# Nanobody mutants against a STAS domain-containing protein

Target, a STAS domain-containing protein from Armatimonadota: MYLLSLHEDRSLIEASLGGRVTADEVSVLLDEIDEIVDQFESQGFSLLIDHSLAKTMDQHARAQLADLKDACLSRGAMKIVTVVASDEEVARNVNERFHWAMEGREQYVLDSSRIEWPATKVARTSLAA

Starting nanobody, numbered sequentially along the chain: QVQLVESGGGLVQPGGSLRLSCAASGSISSIFLMGWYRQAPGEQRESVASMTDDGTTNYADSVKGRFTISRDNAKNTVALQMNSLKPEDTAVYYCHAVLRDGRIFDPYWGQGTQVTVSS

Predicted structure:
């Protein structure tokens, strides 16, 4: 199961994943994010993915999540913050995706409460249009 | 205000050895992970080796058995012993560190040091 929220004041998309996370659910999540990103057009956005409370996430779901992050980065994500459950997950993700972490485009945390989000660079586009 | 300073790069013949070193300095809270990545001309950057503060290591398959990472937590240093060097190991090697500040992990990197393996 997942919950998706848009925080327009920071151009932030928040996705919370819980329970048994499947590759199909992550695929559906990407489709919904793509629709939201279309509303941002050329301006940047940020993504918060919290799966720290997920009960299970198998290898296929993790691979699909990596594909989701790659897609969002190619669509203009300025920063992706992923909330994970353990230090071991932090180390694994940093090793697997180091080039994005090195670029400041991905960050792994145990708690999102103190994250500083990038400011958007361009005057906002009306979302009602 | 964290600085990573690499040393030990250079020119070496195939089959030779080099030892890279990196020191972290500045306002350092805690270093969760130190390691090395490399980038050859026209290639994507790749992770080479890393070590967490509890001693868990990770190596790229292409360097297993030839490279050894070591770390001195008291001095905030990491080293990479590179043996049996091959021309495909030619790259700029970057030190990186991930600092822990509570529940947040922040990456840093050095300026890089050139390693050239050529006959």
């Amino acid at each position: 199961m997942y919950l998706l929220s848009l925080h327009e004041d920071r151009s932030l998309i928040e996705a919370s994943l819980g329970g048994r996370v499947t590759a199909d659910e992550v695929s559906v999540l990407l489709d919904e994010i793509d629709e939201i990103v279309d509303q941002f057009e050329s301006q940047g956005f940020s993504l918060l993915i919290d799966h720290s409370l997920a009960k299970t996430m198998d290898q296929h779901a993790r691979a699909q999540l990596a594909d989701l992050k790659d897609a969002c980065l190619s669509r203009g994500a300025m920063k992706i913050v992923t909330v994970v459950a353990s230090d071991e997950e932090v180390a694994r993700n940093v090793n697997e995706r180091f080039h994005w972490a090195m670029e400041g485009r991905e960050q792994y945390v145990l708690d999102s409460s103190r994250i500083e989000w990038p400011a958007t660079k361009v005057a906002r586009t009306s979302l009602a249009a | 205000q964290v600085q990573l300073v690499e040393s030990g790069g250079g020119l070496v013949q195939p089959g030779g050895s080099l030892r890279l070193s990196c020191a972290a300095s500045g306002s350092i809270s805690s270093i969760f992970l130190m390691g090395w990545y490399r980038q050859a001309p026209g290639e994507q950057r790749e992770s080479v080796a890393s070590m967490t503060d509890d001693g868990t290591t990770n190596y790229a398959d292409s360097v297993k058995g030839r490279f050894t990472i070591s770390r001195d937590n008291a001095k905030n240093t990491v080293a990479l012993q590179m043996n049996s060097l091959k021309p495909e190991d030619t790259a700029v090697y970057y030190c990186h560190a991930v600092l822990r500040d509570g529940r947040i992990f922040d990456p840093y990197w050095g300026q890089g040091t050139q390693v050239t393996v050529s006959s």

All structures and effects on binding described here come from computation, not measurement.

## CDR1, CDR2 and binder position 103

The first mutant puts tyrosine in place of binder Phe32 and leucine in place of Arg103. Phe32 rests against target Asp87, Val90 and Ala91. Arg103 touches target Leu110 and Asp111, hydrogen-bonding to the Leu110 backbone through both its main chain and its side chain. The pair comes out behind the starting design in the prediction. Tyr32 gains a hydrogen bond to the Asp87 backbone but leaves Val90, and Leu103 cannot make the side-chain bond. Either mutation could be responsible.

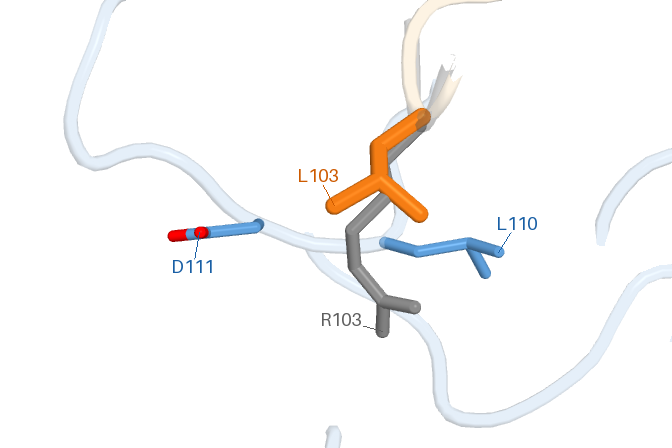
Leucine in place of Arg103 beside target Leu110 and Asp111, with the old side chain gray, the new one orange and target residues blue. Throughout, dashed lines are the polar contacts of just the one model drawn; the description keeps to bonds found in a majority of the models.

Tyrosine in place of Phe32 is next combined with aspartate in place of binder Ser50, which hydrogen-bonds to target Asn95. This mutant is predicted to bind far more weakly. No reliable pose emerges, so the cost cannot be traced to a contact or to either mutation. The starting design remains the parent.

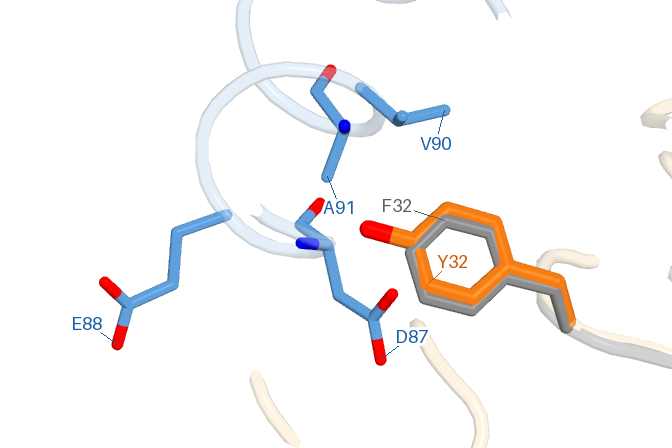
Tyrosine in place of Phe32, laid onto the parent's pose, near target Asp87, Glu88, Val90 and Ala91.

Serine in place of Arg103 shortens the side chain lying against target Leu110 and Asp111. Predicted affinity increases, and this mutant becomes the parent. Ser103 keeps the main-chain bond with Leu110 and adds a hydrogen bond to the Asp111 backbone. Nearby, binder Asp101 gains a salt bridge and a backbone hydrogen bond with target Arg114. A small polar residue may let the loop settle better against the target.

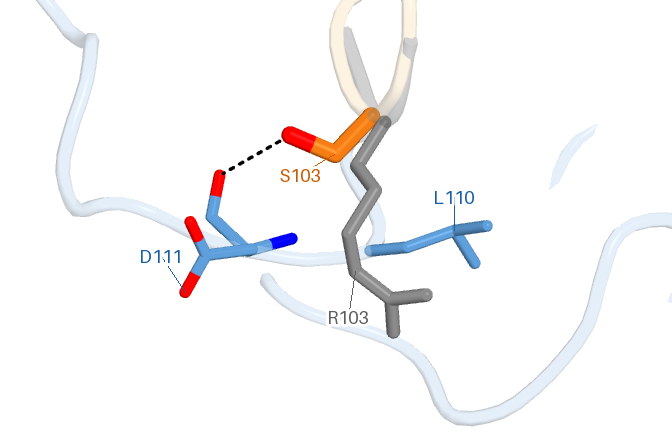
Serine in place of Arg103, with target Leu110 and Asp111.

## CDR3 against target Val90, Leu110 and Asp111

Binder Phe105 lies against target Val90 and Leu110, and tyrosine in its place adds only a hydroxyl. The mutant underperforms in silico. Tyr105 keeps both contacts and hydrogen-bonds to target Asp87 and, through the backbone, to Gln107, so the contacts do not explain the loss. Sheltering a hydroxyl from water here may cost more than its bond repays.

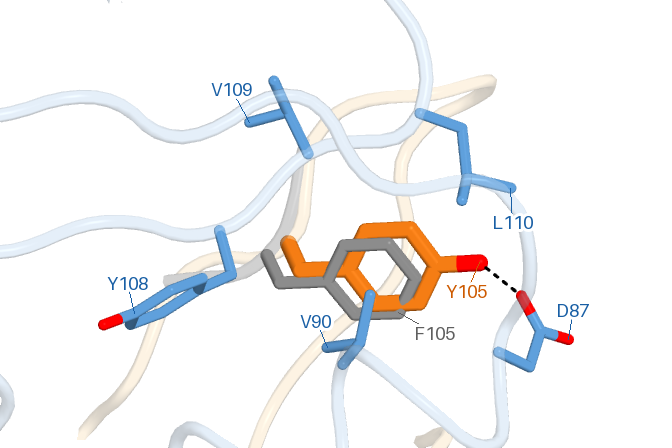
Tyrosine in place of Phe105, among target Asp87, Val90, Tyr108, Val109 and Leu110.

Leucine in place of Ser103 replaces the small residue that bonds to the backbones of target Leu110 and Asp111. It is predicted to bind more weakly than the parent. The main-chain bond with Leu110 survives, while the bond to Asp111 disappears. A larger, nonpolar side chain probably suits the surroundings of an aspartate poorly.

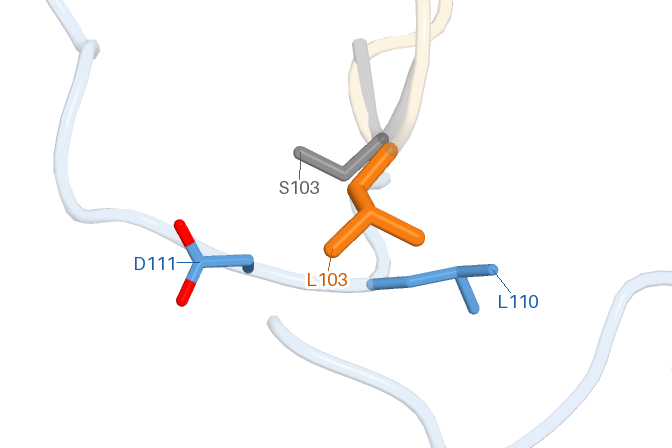
Leucine in place of Ser103, with target Leu110 and Asp111.

Threonine in place of Ser103 adds a methyl group beside the same two target residues. Predicted affinity is about unchanged, and the parent keeps serine. Thr103 retains the main-chain bond with Leu110 but, like leucine, lacks the bond to Asp111. That bond therefore looks dispensable, and being small and polar seems to matter more.

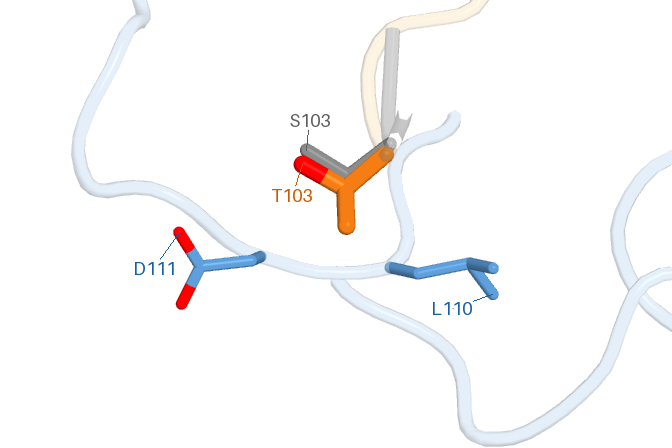
Threonine in place of Ser103, with target Leu110 and Asp111.

Methionine in place of Phe105 offers target Val90 and Leu110 a flexible chain instead of a ring. The mutant comes out far behind in the prediction, with no dependable placement on the target. Methionine is also hydrophobic, which suggests that this site needs the ring's flat, rigid shape as well.

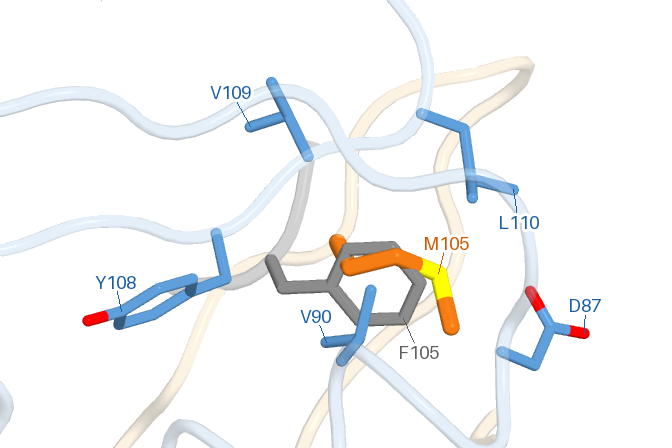
Methionine in place of Phe105, near target Asp87, Val90, Tyr108, Val109 and Leu110.

## CDR2 and CDR3 along the target helix

Proline in place of binder Ser50 removes the hydroxyl that bonds to target Asn95. Predicted affinity decreases. Pro50 only grazes Asn95, while binder Ser47 picks up a hydrogen bond to it and loses contact with target Phe98. The missing hydroxyl may be the cause, as may proline's constraint on the backbone.

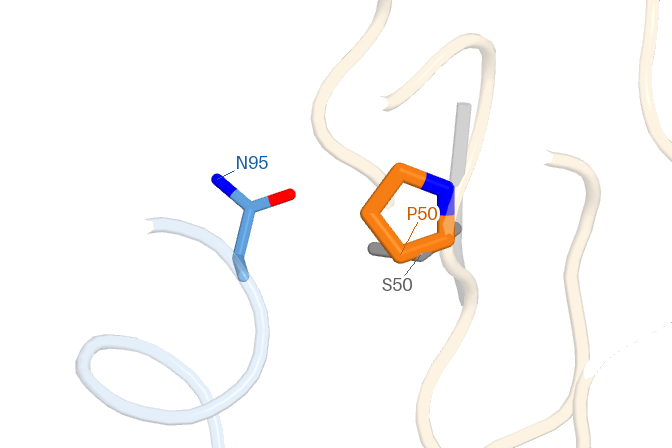
Proline in place of Ser50, beside target Asn95.

The next mutant has valine in place of binder Ile28 and arginine in place of Thr56. Neither original residue makes lasting contact with the target. It outperforms the parent by a wide margin in silico, and both mutations are carried forward. Val28 stays out of the interface, whereas Arg56 forms a salt bridge with target Asp87 and lies against Glu88. Binder Phe105 now touches Asp87 too, and Phe32 leaves Val90. A long, positive side chain plausibly complements this acidic pair, though the two mutations are not tested separately.

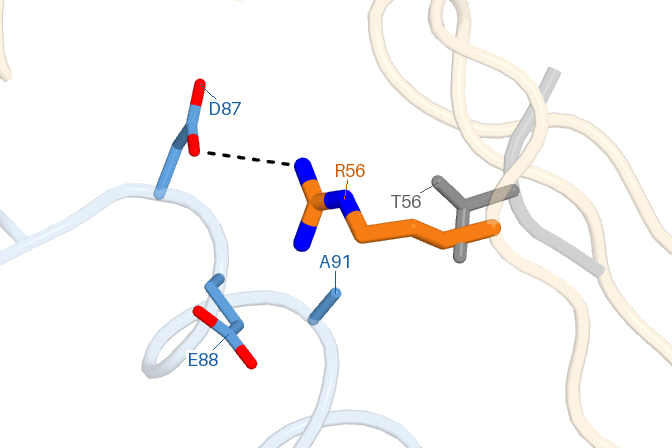
Arginine in place of Thr56, with target Asp87, Glu88 and Ala91.

Asparagine in place of Phe105 puts a short amide where the ring meets target Asp87, Val90 and Leu110. The mutant is predicted to bind much more weakly, and its pose is uncertain. A small polar group is presumably a poor partner for the two hydrophobic side chains.

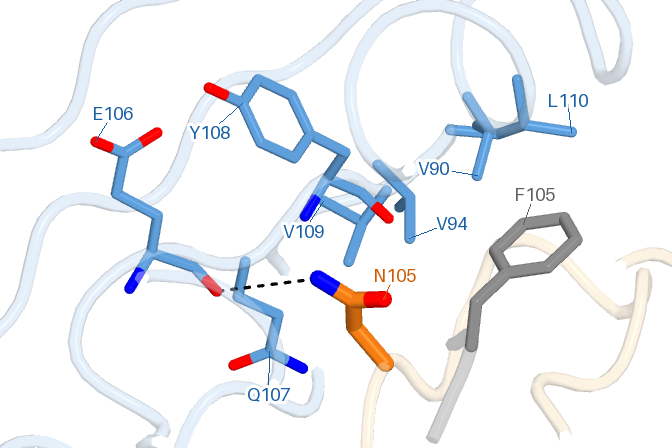
Asparagine in place of Phe105, near target Val90, Val94, Glu106, Gln107, Tyr108, Val109 and Leu110.

Lysine in place of Arg56 comes together with alanine in place of Phe105. The arginine touches target Asp87 and Glu88, and the ring touches Asp87, Val90 and Leu110. Predicted affinity decreases sharply, and no trustworthy complex is obtained. Losing the ring could be enough, judging by methionine and asparagine, so whether lysine can stand in for arginine stays open.

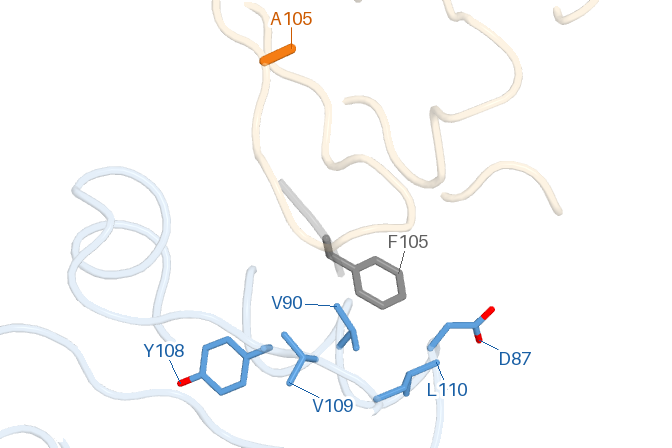
Alanine in place of Phe105, laid onto the parent's pose, near target Asp87, Val90, Tyr108, Val109 and Leu110.

Binder Asn58 sits against target Asn95, and valine in its place substitutes a branched hydrocarbon for the amide. The prediction puts this mutant behind the parent. Val58 hardly reaches Asn95, so the likely cost is lost contact with that residue.

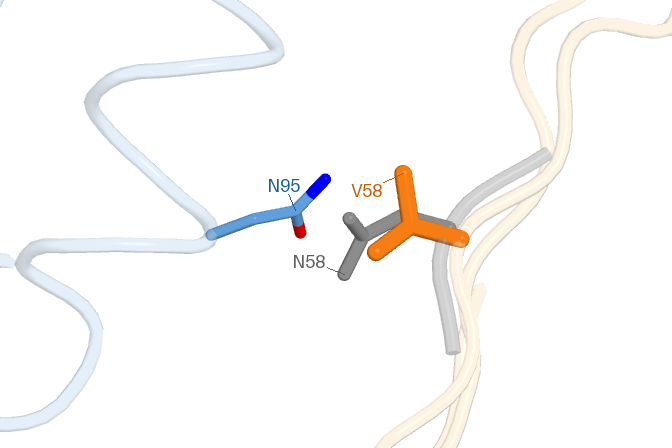
Valine in place of Asn58, beside target Asn95.

Threonine in place of Phe105 presents a short, branched side chain to the ring's partners, target Asp87, Val90 and Leu110. It underperforms badly in silico and yields no convincing pose. Threonine is probably too small and too polar to cover the hydrophobic patch.

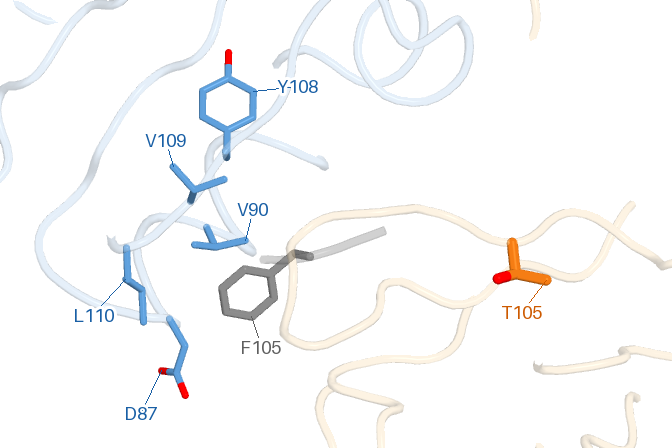
Threonine in place of Phe105, laid onto the parent's pose, near target Asp87, Val90, Tyr108, Val109 and Leu110.

Asparagine in place of Arg56 makes the residue that meets target Asp87 and Glu88 shorter and neutral. This mutant is predicted to bind more weakly. Asn56, like the original threonine, has no sustained contact with the target. Binder Phe32 returns to Val90, and Phe105 leaves Asp87. With Val28 still present, this supports a contribution from arginine itself, probably through its reach and charge.

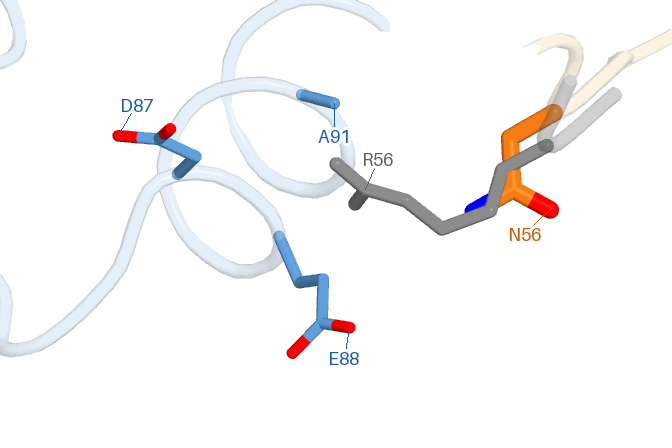
Asparagine in place of Arg56, with target Asp87, Glu88 and Ala91.

Tyrosine in place of Asn58 brings an aromatic ring to the contact with target Asn95. The mutant comes out ahead in the prediction and is kept. Tyr58 lies against Asn95, binder Ser47 gains a hydrogen bond to that residue, and binder Arg45 gains a backbone hydrogen bond with target His99. Binder Leu33 loses contact with target Ala91. The broad ring may cover Asn95 better than asparagine or valine does.

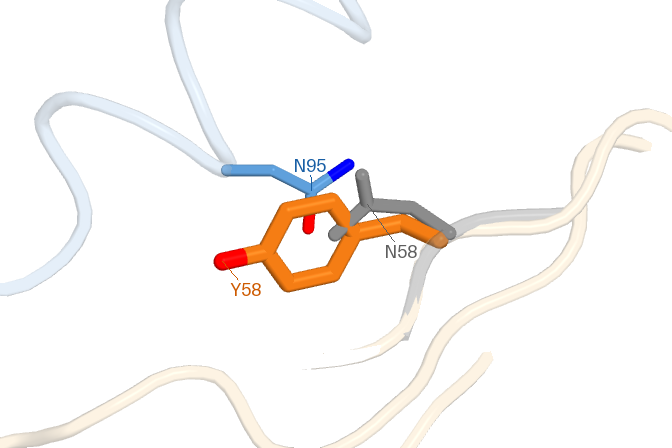
Tyrosine in place of Asn58, beside target Asn95.

## The whole interface

The best design overall carries Val28, Arg56, Tyr58 and Ser103. It is predicted to bind far more tightly than the starting nanobody, and its modelled interface is confident.

Final sequence: QVQLVESGGGLVQPGGSLRLSCAASGSVSSIFLMGWYRQAPGEQRESVASMTDDGRTYYADSVKGRFTISRDNAKNTVALQMNSLKPEDTAVYYCHAVLRDGSIFDPYWGQGTQVTVSS

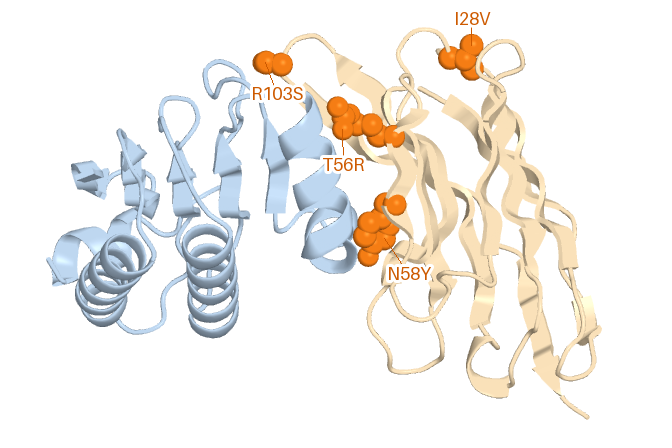
The final complex, with the target pale blue, the binder pale orange and side chains that differ from the start as orange spheres.

In CDR3, the predictions favor phenylalanine at binder position 105, against target Val90 and Leu110. Even tyrosine falls behind, and methionine, asparagine and threonine fall much further. At position 103 they favor a small polar residue, serine or threonine, whose main chain pairs with target Leu110. Arginine and leucine are best avoided there.

In CDR2, they favor arginine over a short neutral residue at position 56, facing the target's acidic Asp87 and Glu88. The final model retains only its Glu88 contact, so the salt bridge itself may not be essential. Around target Asn95, they favor serine over proline at position 50, and tyrosine over asparagine or valine at position 58. Phenylalanine is the safer choice at CDR1 position 32, although tyrosine appears only in double mutants.

Other modelled contacts are not tested by mutation. Binder Arg100 and Asp101 form salt bridges with target Asp87 and Arg114, respectively. Framework residues Tyr37, Arg45, Ser47 and Trp109 together cover target Phe98 and Met102, and Arg45 pairs with Glu103. Overall, the predictions favor keeping the hydrophobic patches covered, pairing with the target's backbone at Leu110, and offering positive charge to its acidic helix residues.